# Side-chain replacements at the interface of a minibinder with an SH3b domain-containing protein

The target was an SH3b domain-containing protein from Pseudomonadota: MSGIPNLRIPRPAPLFLGSLLLLGNPAANALDFRTTSRPALLYTAPSNTAGKVAIAGSGLPLEVVVDTENWAKVRDHSGRLAWIEKAALGGSRNVVVKAETSLVRTQPRPDAEVAFRVARGVLLGVTGEPDAYGWLPVKHADGMAGWLPLHEVWGR

The starting design was a 65-residue minibinder: MIPNASTKEIKEMAKLLIEYMGDPSEEERKELRKIVIEFFRENHTGHIDLPEILKKFKRRLRRKR

The site centred on the target strand V53 to A56 and the adjoining G57 and S58. Binder residues G46, I48 and L50 formed backbone hydrogen bonds along this stretch, while M13, L16 and L17 of the binder's first helix covered a patch comprising target P39, L41 and I55. Binder H44 and T45 lay against target G121.

All structures were computer models, and every effect on binding was predicted from them, not measured. Each step modified the best design so far, called the reference.

## The N-terminal loop and the surroundings of target K52

Step 1 introduced P3Q in the binder's N-terminal loop, where proline had no consistent partner. The replacement was predicted to be harmless but no improvement, and was not kept. Q3 lay against target L123 and hydrogen-bonded to its backbone, and binder M1 gained contacts, but binder E9 and H44 lost some, possibly cancelling the benefit.

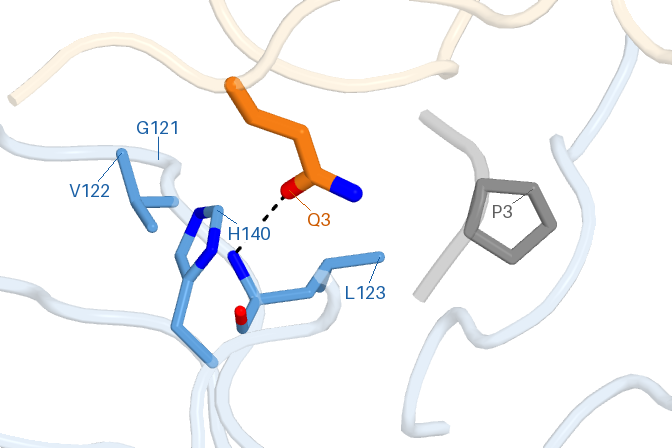
P3Q near target G121, V122, L123 and H140, with the old binder laid onto the new pose (old side chain gray, new orange, target blue). In every panel, a dashed line is a polar contact in that particular model; the text counts only contacts that most of the models share.

Step 2 was E9D+L50F. In the first helix, E9 had hydrogen-bonded to the backbone of target S58; in the third, L50 had rested on target K52 to I55. The pair was predicted to be harmful. D9 touched target P39 instead, and F50 reached target L41 but lost the backbone bond to V53. Either lost bond could have mattered.

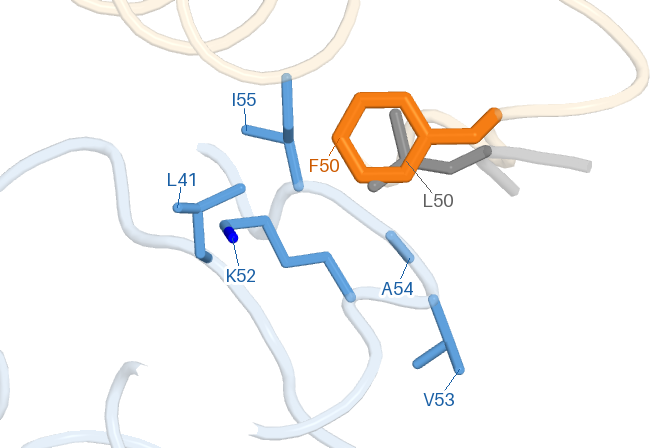
L50F beside target L41 and K52 to I55.

In step 3, N4V+Y20Q changed a loop asparagine lying on target L123 and a first-helix tyrosine lying on target K52. The predicted effect was harmful. V4 only grazed target G121, Q20 touched target L41 and K52, and binder H44 left target V122. Poorer loop packing or removal of the aromatic ring may have been responsible.

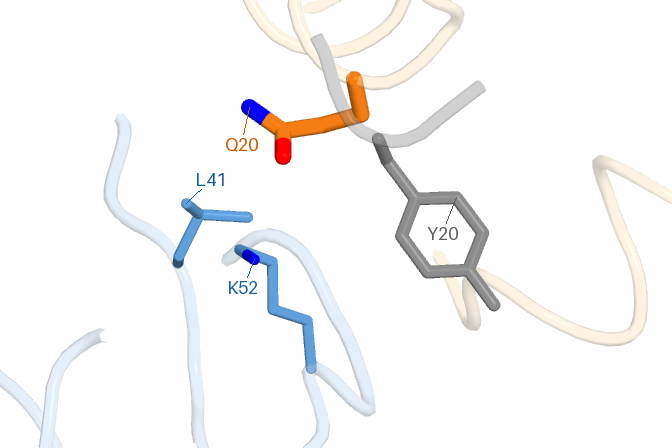
Y20Q with target L41 and K52.

I2N+L50V, step 4, altered a loop residue without stable contacts and the leucine covering target K52 to I55. It was predicted to be very harmful, and the binder could not be placed reliably. Valine, shorter and less suited to helices, was the likelier cause, although it was not tested alone.

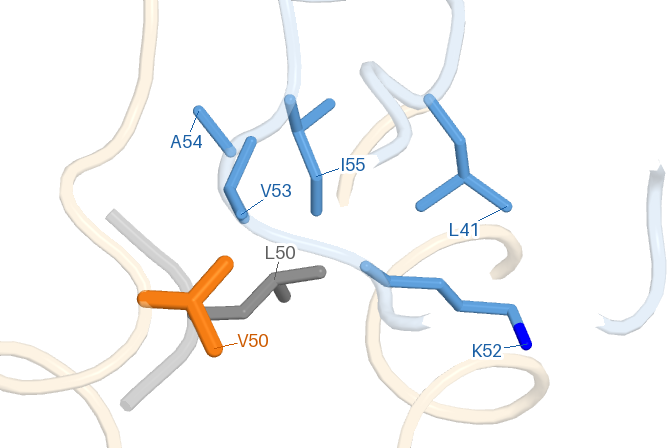
L50V with target L41 and K52 to I55.

Step 5, M1F+L50Q, replaced the same strand-covering leucine and the unengaged first residue. This too was predicted to be severely harmful. No dependable binding arrangement emerged, plausibly because a polar amide suited the nonpolar surface around target I55 poorly, though M1F could have contributed.

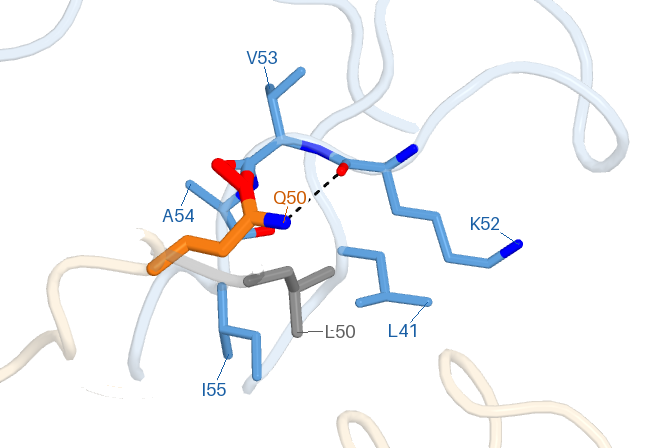
L50Q with target L41 and K52 to I55.

## Around target S58, D76 and R80

Step 6 made D49E in the binder's strand, where aspartate had only brushed target V53 and A54. Lengthening it was predicted to be harmful. E49 formed a salt bridge with target R80 but also approached target D76, and binder T45 lost target H77. Repulsion between the acids may have outweighed the bridge.

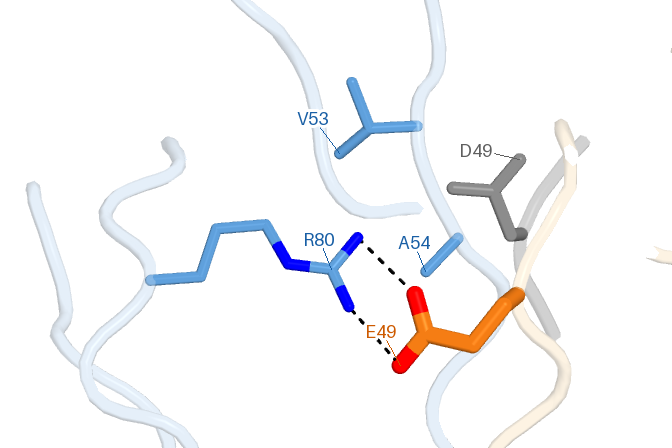
D49E near target V53, A54 and R80.

In step 7, E9M removed the glutamate that touched and hydrogen-bonded to target S58. The prediction was that this would be very harmful. M9 merely skimmed target G57 and S58, and binder L16 lost target L41, although binder D49 gained a salt bridge to target R80. Methionine probably matched this polar loop poorly.

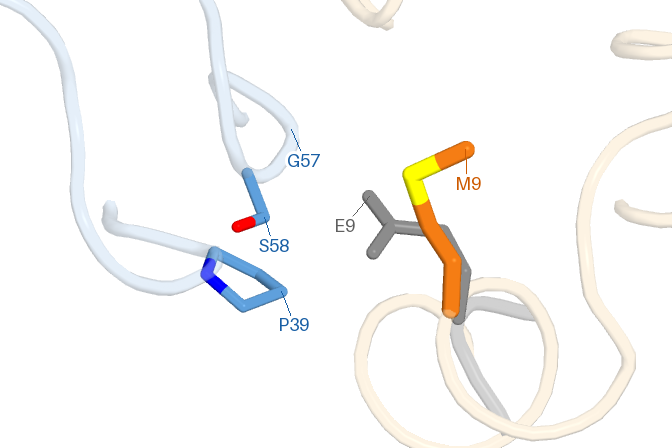
E9M beside target P39, G57 and S58.

Step 8 exchanged that same partner of target S58 through E9I, which was predicted to be harmful, though less so. I9 scarcely reached target P39 and S58, and binder T45 lost target G121. The D49 bridge reappeared, but apparently could not compensate for a nonpolar residue at position 9.

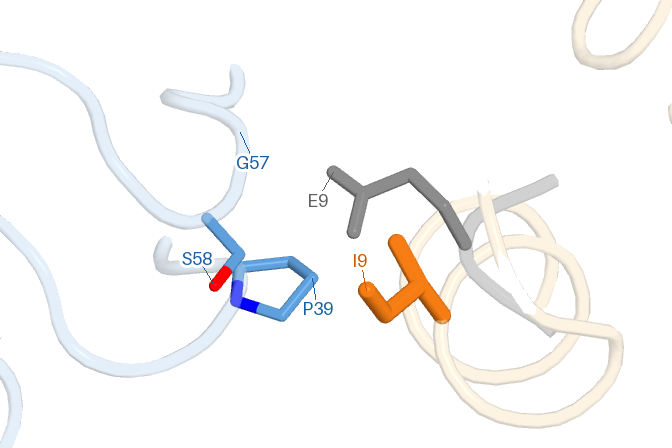
E9I beside target P39, G57 and S58.

Step 9 made H47L in the binder's strand, where histidine had touched target L60 and hydrogen-bonded to D76 and R80. Predicted to be helpful, it became the reference. L47 nestled against target A56, L60, D76 and H77, and binder D49 bridged to target R80. Since that bridge had also accompanied harmful replacements, better hydrophobic packing was the more convincing explanation.

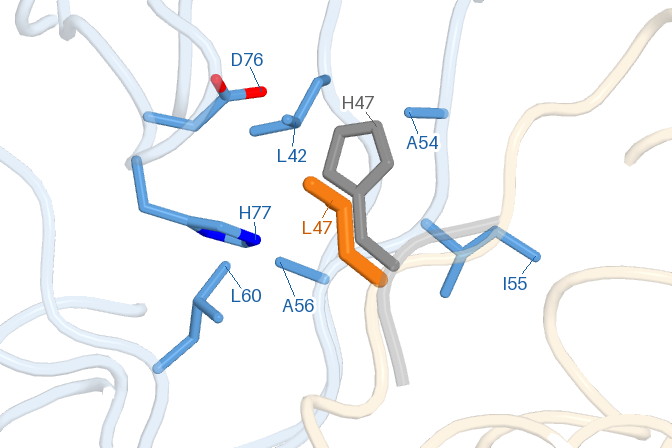
H47L among target A56, L60, D76 and H77.

## The flanking loops and the helical faces

Step 10 applied N4Y+T45M to two binder loops. In the new reference, N4 grazed the area around target L123 and H140, while T45 touched target H77 and shared a backbone bond with G121. Together the replacements were predicted to be harmful. Y4 met target L123, and M45 reached target V96 and R120, its backbone now bonding to H77 instead. Binder E9 lost its hydrogen bond and H44 left target V122, suggesting that the added bulk displaced useful contacts.

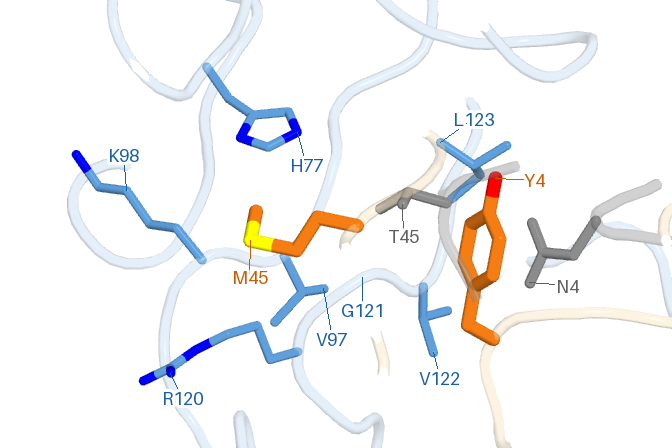
N4Y+T45M near target H77, R120, G121 and L123.

In step 11, N4K alone replaced the asparagine loosely adjoining target L123 and H140. It was predicted to be harmless, with no gain, so the reference stood. K4 found no lasting partner, implying that those light contacts contributed little.

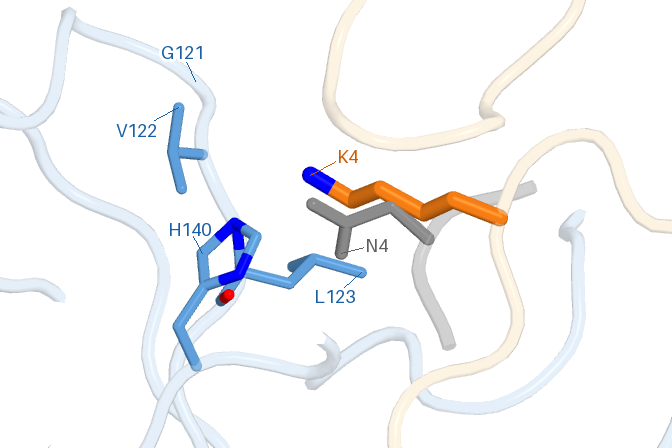
N4K near target G121 to L123 and H140.

P3S+Y20D, step 12, changed the unengaged loop proline and the tyrosine resting on target K52. A harmful effect was predicted, even though D20 kept that contact and added a salt bridge; S3 only brushed target H140. As in step 3, the ring may have been valuable against the lysine's hydrocarbon chain, but Y20 was never replaced alone.

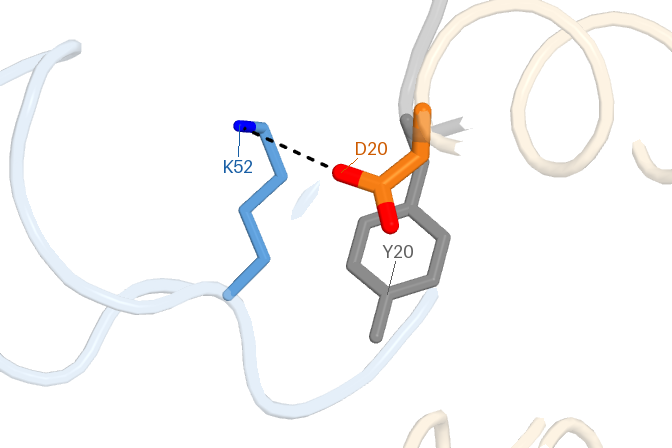
Y20D with target K52.

Step 13, L50D, changed only the leucine spanning target K52 to I55. It was predicted to be highly harmful and yielded no trustworthy model of the complex. Placing a carboxylate against nonpolar groups is costly, which supported the inference that L50 was a hydrophobic anchor.

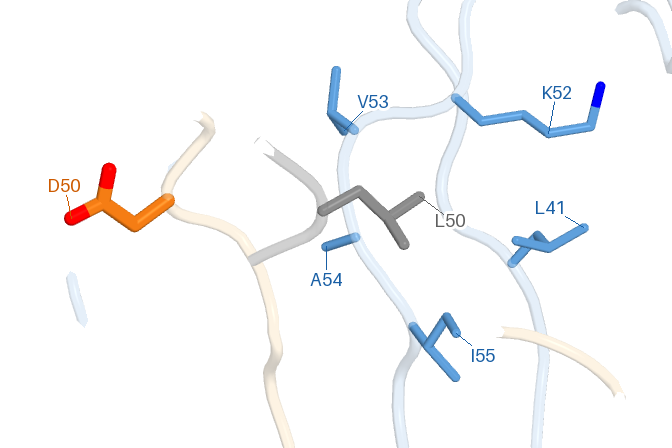
L50D laid onto the earlier design's pose, with target L41 and K52 to I55.

In step 14, M13F replaced the first-helix methionine lying across target P39, I55 and G57. This was predicted to be harmful. F13 had the same partners, so the contacts did not explain the result; perhaps the rigid ring fitted less well than a flexible chain.

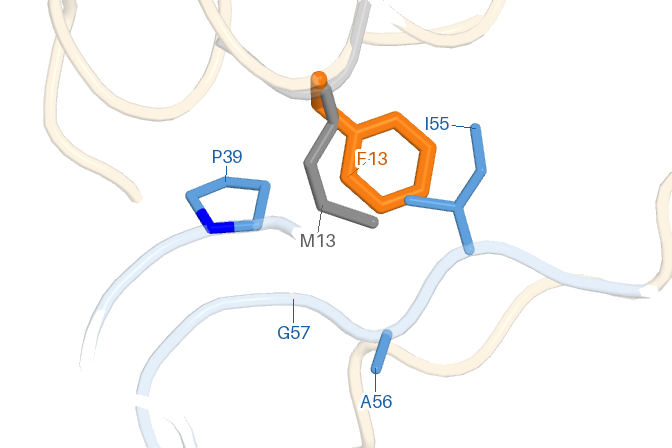
M13F against target P39 and I55 to G57.

## Around target I55, G57 and L60

Step 15 was P3Q+G46P. P3 had no regular contact, and G46, in the loop preceding the binder's strand, made only a backbone bond to target G57. The combination was predicted to be very helpful and became the reference, with H47L retained. P46 preserved the bond and pressed against target G57, L60 and L123. Binder Q3 touched target A141, and binder T45 gained a hydrogen bond to the backbone of target G121. Because P3Q alone had been neutral in the starting design, proline probably supplied most of the gain by filling space and stiffening the loop.

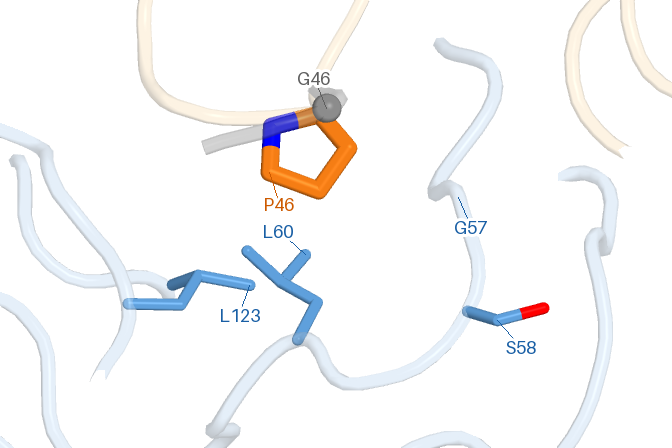
G46P among target G57, S58, L60 and L123.

Step 16 introduced I48W at a strand position bonded through its backbone to target I55. The replacement was predicted to be harmful. W48 kept the bond and added packing against that isoleucine, but binder P46 lost target L60, suggesting that the large ring disturbed the neighbouring fit.

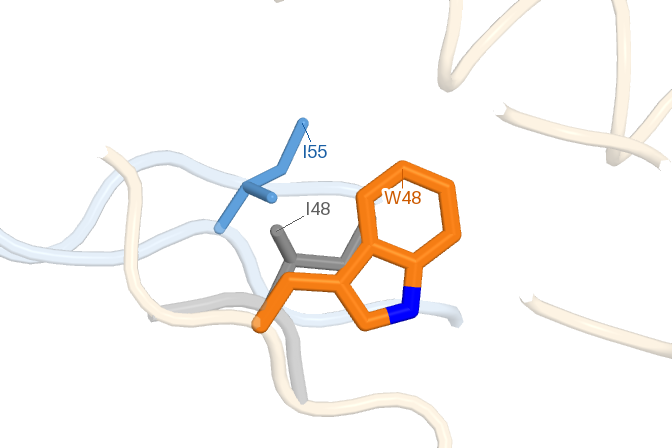
I48W with target I55.

In step 17, P46F replaced the proline seated on target G57, L60 and L123, with a very harmful predicted effect. F46 retained the backbone bond but lost target L60. Binder L16 and H44 also shed contacts, despite gains at the N-terminus. Phenylalanine presumably lacked proline's compact shape and backbone restraint.

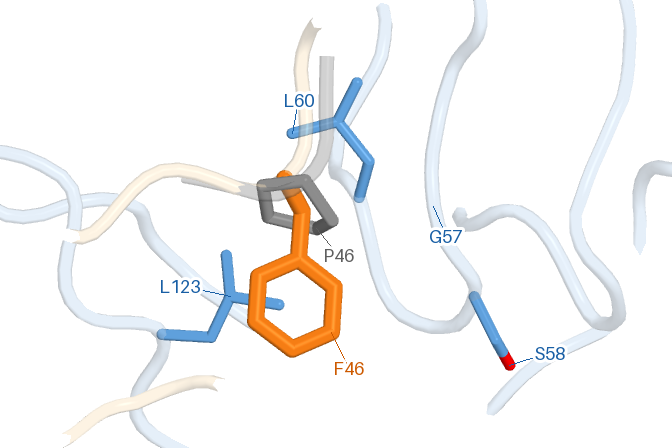
P46F among target G57, S58, L60 and L123.

E9L+P46Q, step 18, removed both that proline and the glutamate hydrogen-bonded to target S58. It was predicted to be strongly harmful. L9 made only glancing contacts, Q46 kept its backbone bond but packed only against target L123, and binder T45 lost target G121. Both replacements probably contributed, given the earlier single changes at these positions.

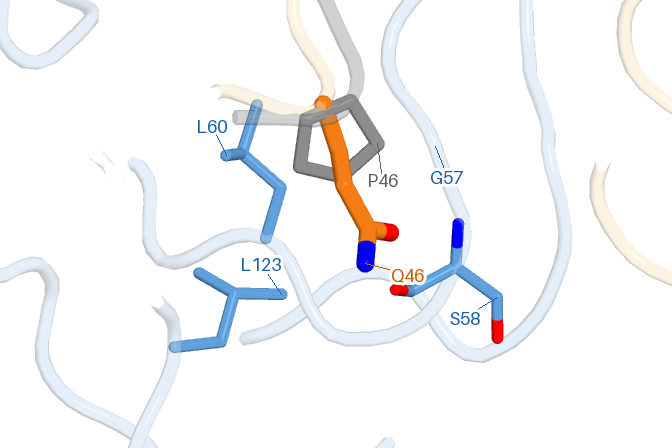
P46Q among target G57, S58, L60 and L123.

Step 19, M1L+L17A, changed the terminal methionine, now touching target H140, and a first-helix leucine on target I55. The pair was predicted to be very harmful. L1 shifted to target R117 and V118, while A17 hardly reached target I55. Lost hydrophobic cover was the likelier cause, although the two effects were not separated.

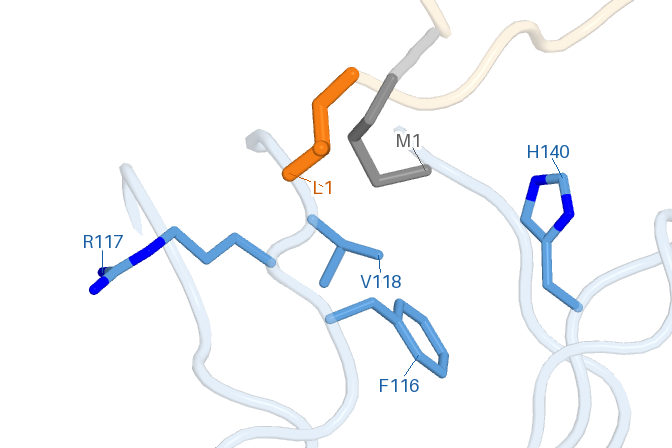
M1L near target F116, R117, V118 and H140.

## The interface as a whole

The best design, P3Q+G46P+H47L, was predicted to bind far better than the start: MIQNASTKEIKEMAKLLIEYMGDPSEEERKELRKIVIEFFRENHTPLIDLPEILKKFKRRLRRKR

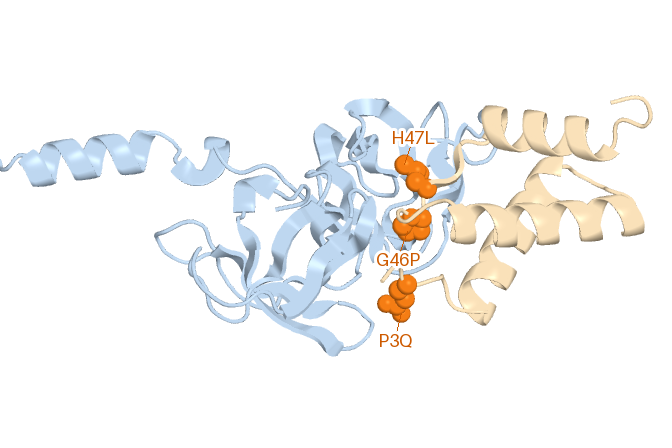
The final complex, with the target pale blue, the binder pale orange and the side chains of P3Q+G46P+H47L as orange spheres.

The predictions favored backbone pairing with target V53, I55 and G57, surrounded by closely fitting nonpolar side chains. On the binder, these were proline at 46 and leucine at 47 against target L60, leucine at 50 along the target strand, and M13, L16 and probably L17 over target I55. At the rim, they favored glutamate at 9 beside target S58, aspartate over glutamate at 49 near target R80 and, less certainly, tyrosine at 20 against target K52.

They disfavored an acid at binder position 50, nonpolar residues at 9, and aromatic rings at 13, 46 and 48, while single replacements at 3 and 4 made little difference. Additional contacts or salt bridges did not by themselves improve predicted binding, particularly when existing packing was lost.